The target is a four helix bundle protein from Planctomycetota.

Target sequence: MGRIKGDLRERSFQFAVAIVKLVDGFPHGTKGWTIGKQVLRSGTAVGANIFEADHSMTDADFAHECSIARKEASETQYWLQLCCETGLASSDCTSTLIDEASELTRILGAIVRTTQEYIARKNE

Starting binder: GLSKEDREDMANLAGFADALLDSKKASEKDVNALRRILLRFFEDPVDDDGDSDDLKEARAAYRAAKSAPDGSEESREALRRFVRLALAFLRARR

In silico complex, binder last:
Amino acid sequence: MGRIKGDLRERSFQFAVAIVKLVDGFPHGTKGWTIGKQVLRSGTAVGANIFEADHSMTDADFAHECSIARKEASETQYWLQLCCETGLASSDCTSTLIDEASELTRILGAIVRTTQEYIARKNE
Amino acid sequence: GLSKEDREDMANLAGFADALLDSKKASEKDVNALRRILLRFFEDPVDDDGDSDDLKEARAAYRAAKSAPDGSEESREALRRFVRLALAFLRARR
């Protein structure tokens, strides 16, 4: 049993599945693939870093891995907005994913802040 | 050669793929999308015939995954083998 609630792990996993399916629908060509690689990388990294946080050995490592996951979720939001603005994906399809990326960013930010405050109080 | 950051990014995607392929809830549509994405993402033209046995085995698994019919058990097995060999290669420390 790890440090992360099961909801967040499954949620970030399903987010990655949705990203794979989104990019699979992009037009074939260099332009679509260039952006597609970026959203694939950042989108799958969210869950990967949550997985690492779940198995972390210390509170500091936990906060660090969650901070990386937060940055990756925020970056994924940027790439999804770019997909929408460039017409690689429909706004209907991307709006749900953009909202999810934003929510994951907020959740992970709160986890990082709470953990860092806990660490600071332990060191007083 | 690949930077450490690029290797980590590729390992993250391959690790996700391994987890999805192990999921009994993964739909055939999800697996097919994953297959197309992974084959495209891991296409690396710099592989030389003089490479290590590990790289040769990974290339063979890639070709098997690429040639397998969509939606078949053969396709799923080939993809799983490719993913696990890719992970082993990407996480090796040399």

All structures and binding effects described here were predicted by computer, not measured in experiments.

## Variant 1: positions 33 and 37

According to the structural model, Ala33Val + Ile37Thr sharply decreased binding relative to the parent sequence, the best design so far. On the binder's second helix, Ala33 had rested against the target's Lys21 and Asp24, and Ile37 against its Val20, Val23, Asp24 and Leu40. The variant found no reliable pose. Valine may have crowded a tight spot, or polar threonine may have suited the greasy patch poorly.

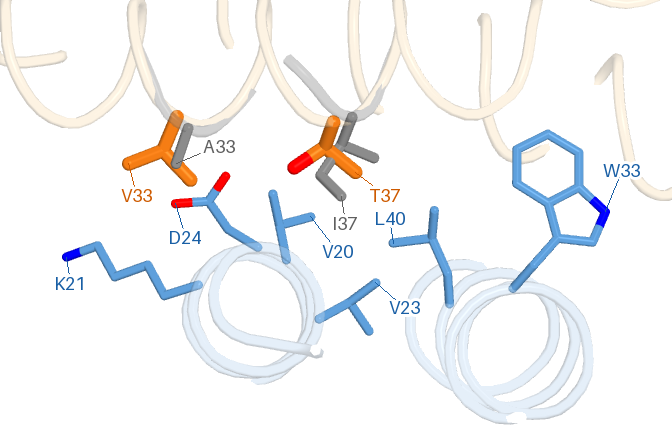
Ile37Thr and Ala33Val near the target's Val20, Lys21, Asp24 and Leu40, with old side chains in gray, new ones in orange and target residues in blue. The close-ups each come from a single predicted structure, whose polar contacts are dashed; some don't hold up in repeat predictions, and the text doesn't count them.

## Variant 2: positions 33 and 40

The predicted affinity of Ala33Val + Arg40Ala came out far behind the parent's. Again the model could not place the binder with confidence. The binder's Arg40 had lain against the target's Trp33, which alanine is probably too short to reach, although Ala33Val was also a suspect.

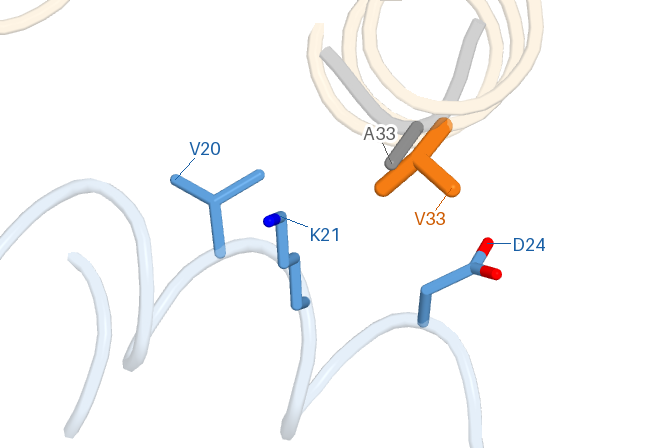
Ala33Val beside the target's Val20, Lys21 and Asp24.

## Variant 3: positions 20 and 36

With Leu20Ile + Arg36Leu, the binder was expected to bind much less strongly, and no dependable pose emerged. Leu20, on its first helix, had touched the target's Phe13, while Arg36, on the second, had formed a salt bridge with the target's Asp24. Leucine cannot make that charge pair, a plausible cost, though isoleucine's different branching may also have mattered.

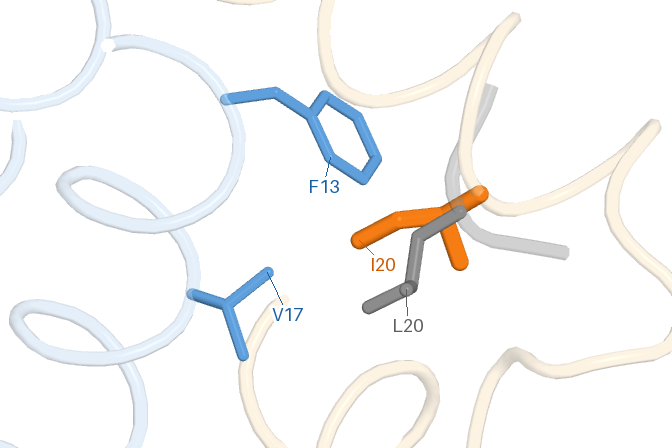
Leu20Ile near the target's Phe13 and Val17, with the variant laid onto the earlier design's pose.

## Variant 4: positions 37 and 40

For Ile37Val + Arg40Met, predicted binding improved, and this variant became the parent sequence. Val37 kept isoleucine's contacts with the target's Val20, Val23, Asp24 and Leu40, and Met40 took over from arginine on the target's Trp33. Nearby, the binder's Leu34 reached the target's Val20, and its Phe41 traded the target's Trp33 for Leu40. A smaller valine may have let the helix settle, and methionine offers an aromatic ring a flexible, uncharged partner, but neither was tested alone.

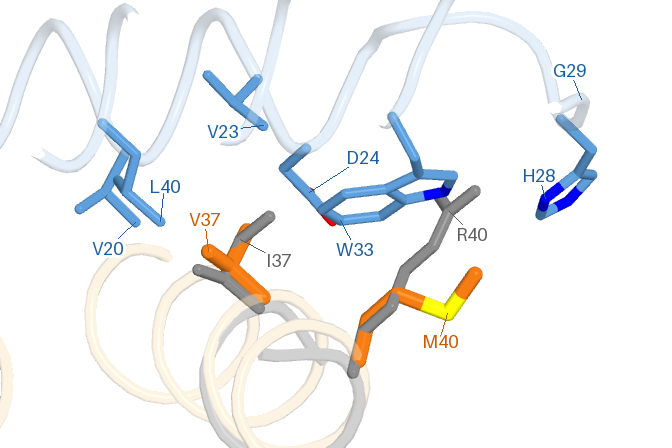
Ile37Val and Arg40Met with the target's Val20, Val23, Trp33 and Leu40.

## Variant 5: positions 9 and 19

The model indicated that Asp9Ala + Ala19Val decreased binding. Both first-helix positions kept their partners on the target, Arg41 and Phe13 respectively. Despite new contacts elsewhere, the binder's Asn12 lost the target's Ala48 and its Leu13 lost the target's Thr44. The helix may have shifted, and the positive Arg41 no longer had a negative charge at binder position 9.

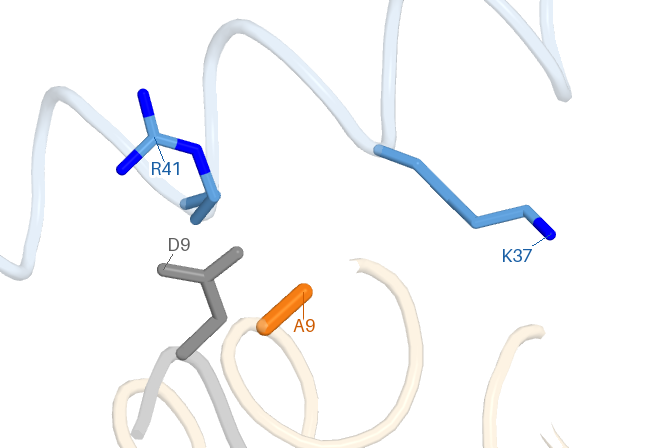
Asp9Ala near the target's Lys37 and Arg41.

## Variant 6: positions 20 and 37

Set against the parent sequence, Leu20Phe + Val37Met came out behind in computed affinity. The binder's Phe20 touched the target's Val17 as well as Phe13, but Met37 lost the target's Val20. The recently gained contacts of the binder's Leu34 and Phe41 also vanished, suggesting that the extra bulk pushed the second helix out of its seat.

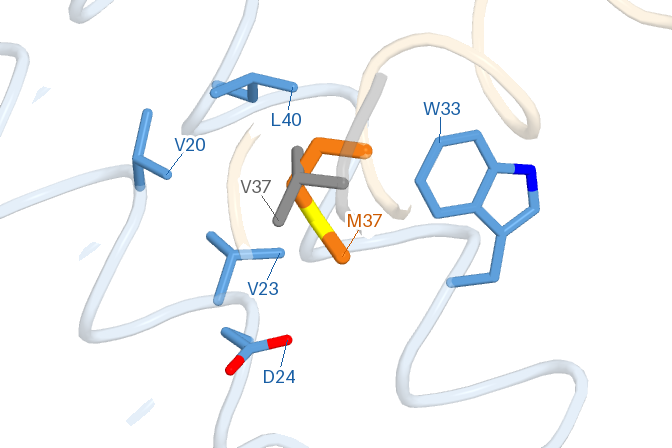
Val37Met among the target's Val20, Val23, Asp24 and Leu40.

## Variant 7: positions 13 and 41

Carrying Leu13Val + Phe41Tyr, the binder was predicted to bind more strongly, making this the new parent sequence. Leu13 had pressed against the target's Leu40 and Thr44, whereas Val13 only grazed those residues and Arg41. The binder's Tyr41 lay against the target's Lys37 and Leu40, as phenylalanine had. Its hydroxyl might suit the edge of a hydrophobic patch, but the contacts did not explain the gain.

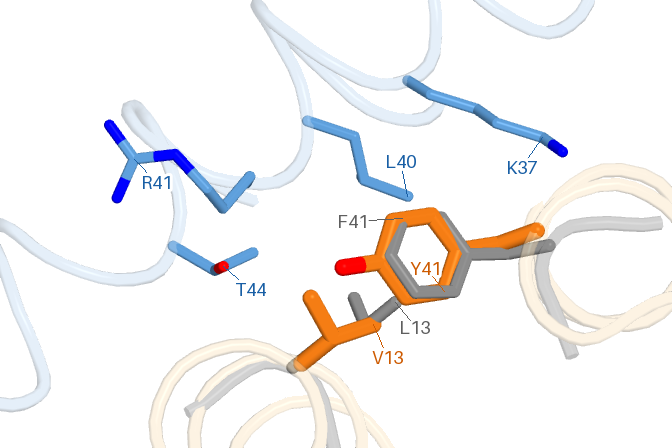
Phe41Tyr and Leu13Val beside the target's Lys37, Leu40, Arg41 and Thr44.

## Variant 8: positions 52 and 57

After Ser52Asn + Glu57Asp, modelled binding was essentially unchanged, and the parent sequence was kept. These binder positions, in a loop and the third helix respectively, made no lasting contact with the target before or after these conservative swaps.

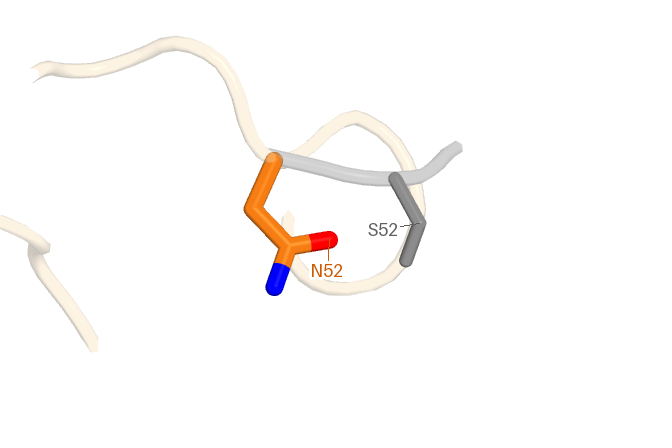
Ser52Asn, with no target residue close enough to draw.

## Variant 9: positions 13 and 30

According to the model, Val13Leu + Asp30Val decreased binding. The binder's Leu13 regained firm contact with the target's Leu40 and Thr44. On the second helix, Val30 touched the target's Val17 but gave up aspartate's salt bridge to the target's Lys21. The added hydrophobic contact apparently did not pay for the lost charge pair, though restoring leucine may itself have cost something.

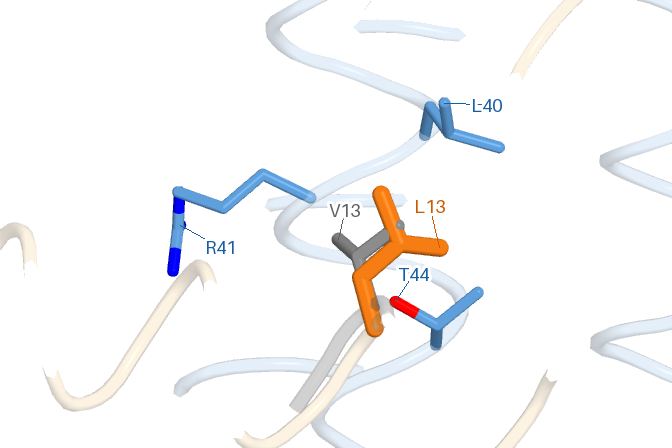
Val13Leu near the target's Leu40, Arg41 and Thr44.

## Variant 10: positions 16 and 30

The computed affinity of Phe16Trp + Asp30Trp fell far behind the parent's. The binder's Phe16 had nestled among the target's Phe13, Ala16, Val17, Val20 and Thr44. Now the binder adopted a different pose, with Trp16 on the target's Asp7 and Leu8, and Trp30 among its Leu8, Ile50 and Phe62, hydrogen bonding to Asp54. Tryptophan may have been too large for the original site, and the salt bridge to the target's Lys21 was gone too.

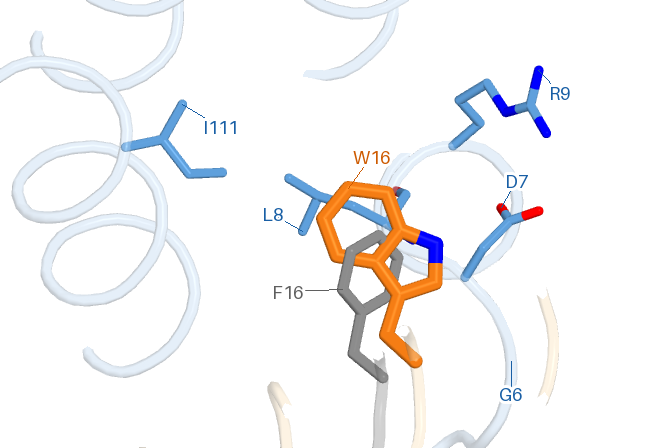
Phe16Trp near the target's Asp7, Leu8 and Arg9, with the old binder laid onto the new pose.

## Variant 11: positions 9 and 41

Given Asp9Arg + Tyr41Ile, the binder was expected to bind less strongly. Its Arg9 exchanged aspartate's salt bridge with the target's Arg41 for bridges to Glu72 and Glu75, but came close to the target's like-charged Lys71. Ile41 kept tyrosine's partners, while the binder's Val37 lost the target's Leu40. Repulsion or the missing ring could have outweighed the new contacts.

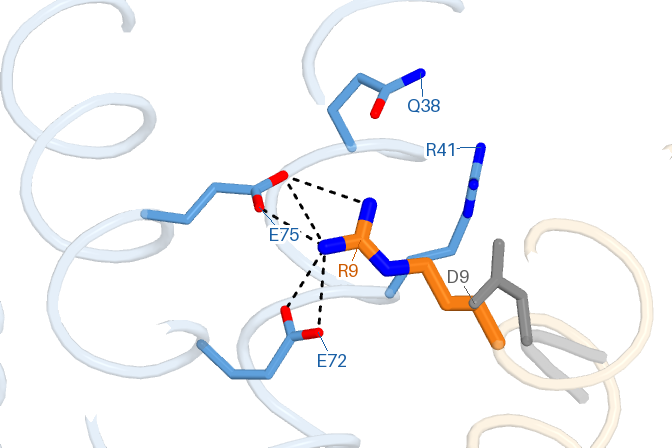
Asp9Arg with the target's Arg41, Glu72 and Glu75.

## Variant 12: positions 19 and 33

For Ala19Val + Ala33Tyr, predicted binding deteriorated greatly, leaving no trustworthy pose. These binder alanines had touched the target's Phe13 and Asp24 respectively. Ala19Val had previously been compatible with a pose, whereas every enlargement of Ala33 had coincided with losing it, so crowding at position 33 was the likelier cause.

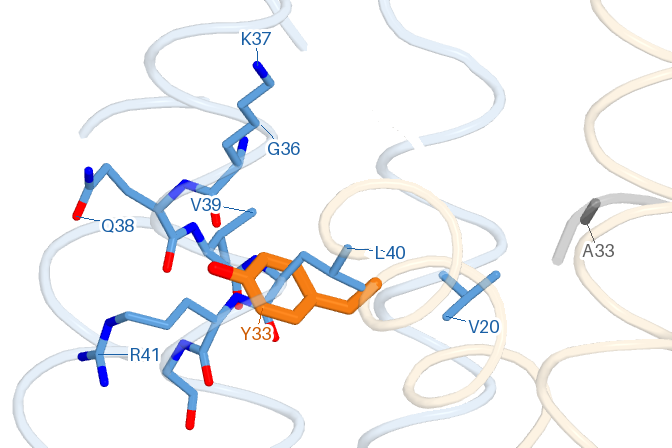
Ala33Tyr near the target's Val20, Lys37 and Leu40, with the variant laid onto the earlier design's pose.

## Variant 13: positions 9 and 43

In the structural model, Asp9Ser + Glu43Val greatly decreased binding. The binder's Ser9 still touched the target's Arg41, but without a salt bridge. In the loop after the second helix, Val43 lost glutamate's bridge to the target's Lys37 and found no stable partner. The binder's Ala19 also left the target's Phe13. Removing both acids from this positively charged stretch probably drove the decline.

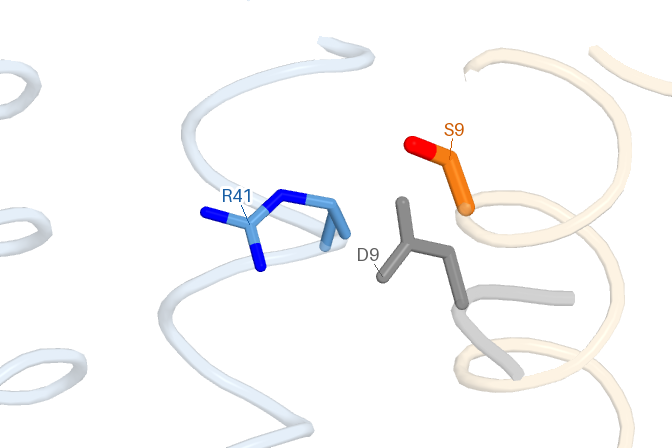
Asp9Ser beside the target's Arg41.

## Variant 14: positions 13 and 41

Val13Arg + Tyr41Ile came out far behind the parent sequence in predicted affinity, and its placement was uncertain. The binder's Val13 had sat just off the target's Leu40, Arg41 and Thr44, where a long, positive side chain could cause both crowding and repulsion. Tyr41Ile had retained a pose before, which pointed toward the arginine.

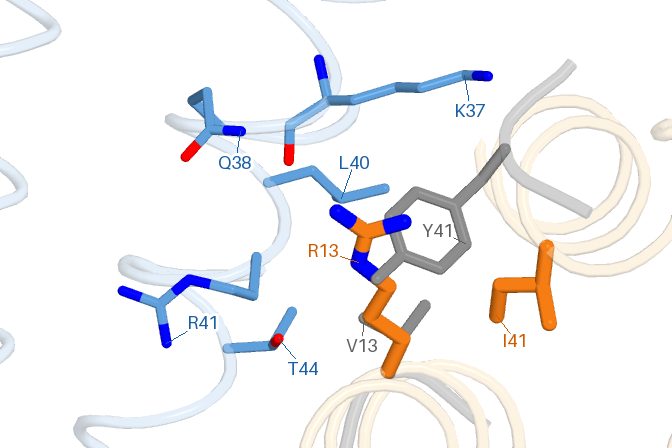
Val13Arg and Tyr41Ile near the target's Lys37, Leu40, Arg41 and Thr44, with the variant laid onto the earlier design's pose.

## Variant 15: positions 12 and 36

With Asn12Asp + Arg36His, the binder was predicted to bind less strongly. Its Asn12 had touched the target's Ala45 and Ala48, but Asp12 kept only Ala48, and alanines offer a charge no partner. The binder's His36 made a hydrogen bond to the target's Asp24, probably a weaker link than arginine's salt bridge.

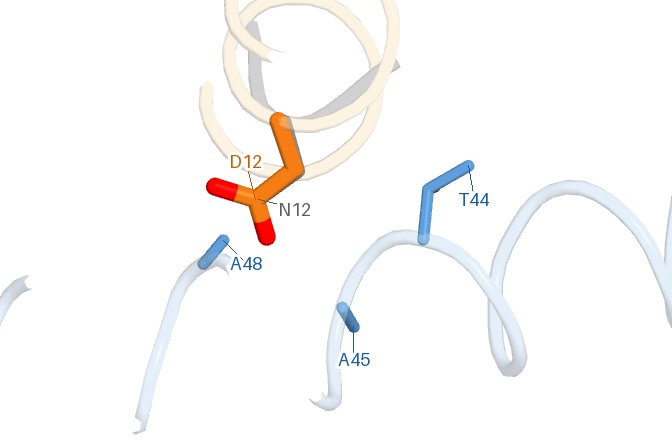
Asn12Asp near the target's Thr44, Ala45 and Ala48.

## Variant 16: positions 23 and 40

After Ser23Asn + Met40Arg, modelled binding deteriorated. In a binder loop, Asn23 brushed the target's Phe13, where serine had made no lasting contact. The restored Arg40 touched the target's His28 as well as Trp33, so lost contacts did not explain the result. It was consistent with Trp33 preferring methionine, although the loop mutation could have contributed.

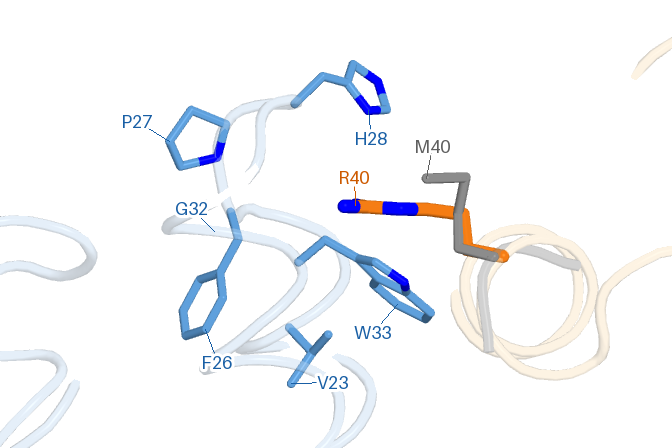
Met40Arg beside the target's His28 and Trp33.

## Variant 17: positions 9 and 41

The model predicted that Asp9His + Tyr41Glu decreased binding. The binder's His9 stayed against the target's Arg41 but lost the salt bridge, while its Glu41 and Asp6 formed new bridges to that arginine. Glu41 also left the target's Lys37 and lay against its Trp33 and Leu40, hydrophobic neighbors that probably suit a ring better than a charge.

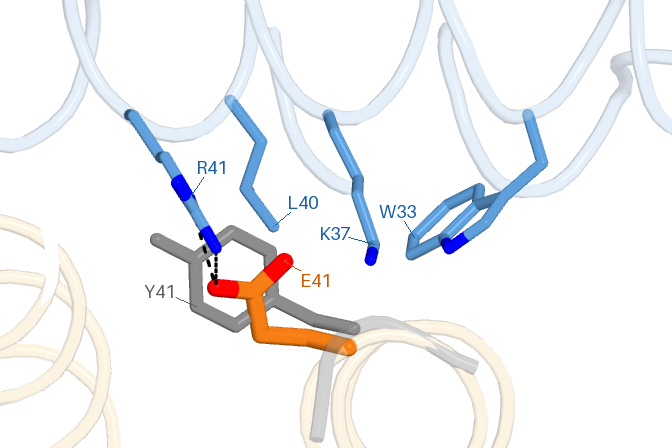
Tyr41Glu among the target's Trp33, Lys37, Leu40 and Arg41.

## What the predictions favor

The best design was variant 7, which carried Leu13Val + Ile37Val + Arg40Met + Phe41Tyr. It had a confidently modelled interface and was predicted to bind far better than the starting binder.

Final binder: GLSKEDREDMANVAGFADALLDSKKASEKDVNALRRVLLMYFEDPVDDDGDSDDLKEARAAYRAAKSAPDGSEESREALRRFVRLALAFLRARR

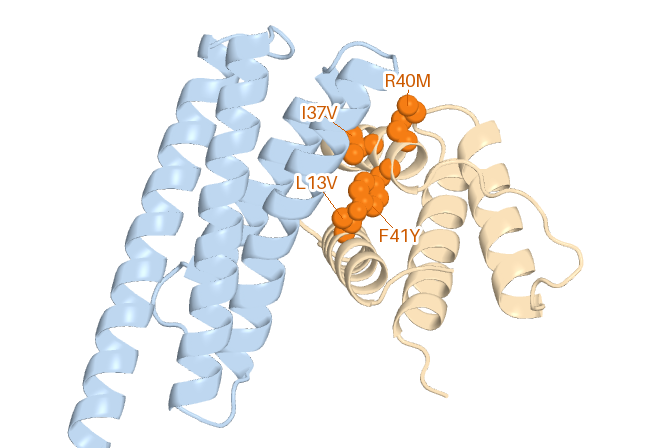
The final complex, with the target in pale blue, the binder in pale orange and side chains that differ from the start as orange spheres.

Because mutations came in pairs, individual preferences remain inferences. The predictions favored a hydrophobic center of well-fitted side chains. The binder's Phe16, Ala19 and Leu20 covered the patch around the target's Phe13, and its Leu34 and Val37 met the target's Val20. The best design also placed methionine at position 40 against the target's Trp33, an aromatic ring at 41 against its Lys37 and Leu40, and neutral Asn12 against its Ala45 and Ala48. Small residues were favored at binder positions 13 and 33.

Around that center, the predictions favored complementary charges: the binder's Asp9, Asp30, Arg36 and Glu43 paired with the target's Arg41, Lys21, Asp24 and Lys37, respectively. They argued against removing those charges, enlarging binder positions 16, 33 or 37, or putting a positive side chain near the target's Arg41, even where the change created new contacts.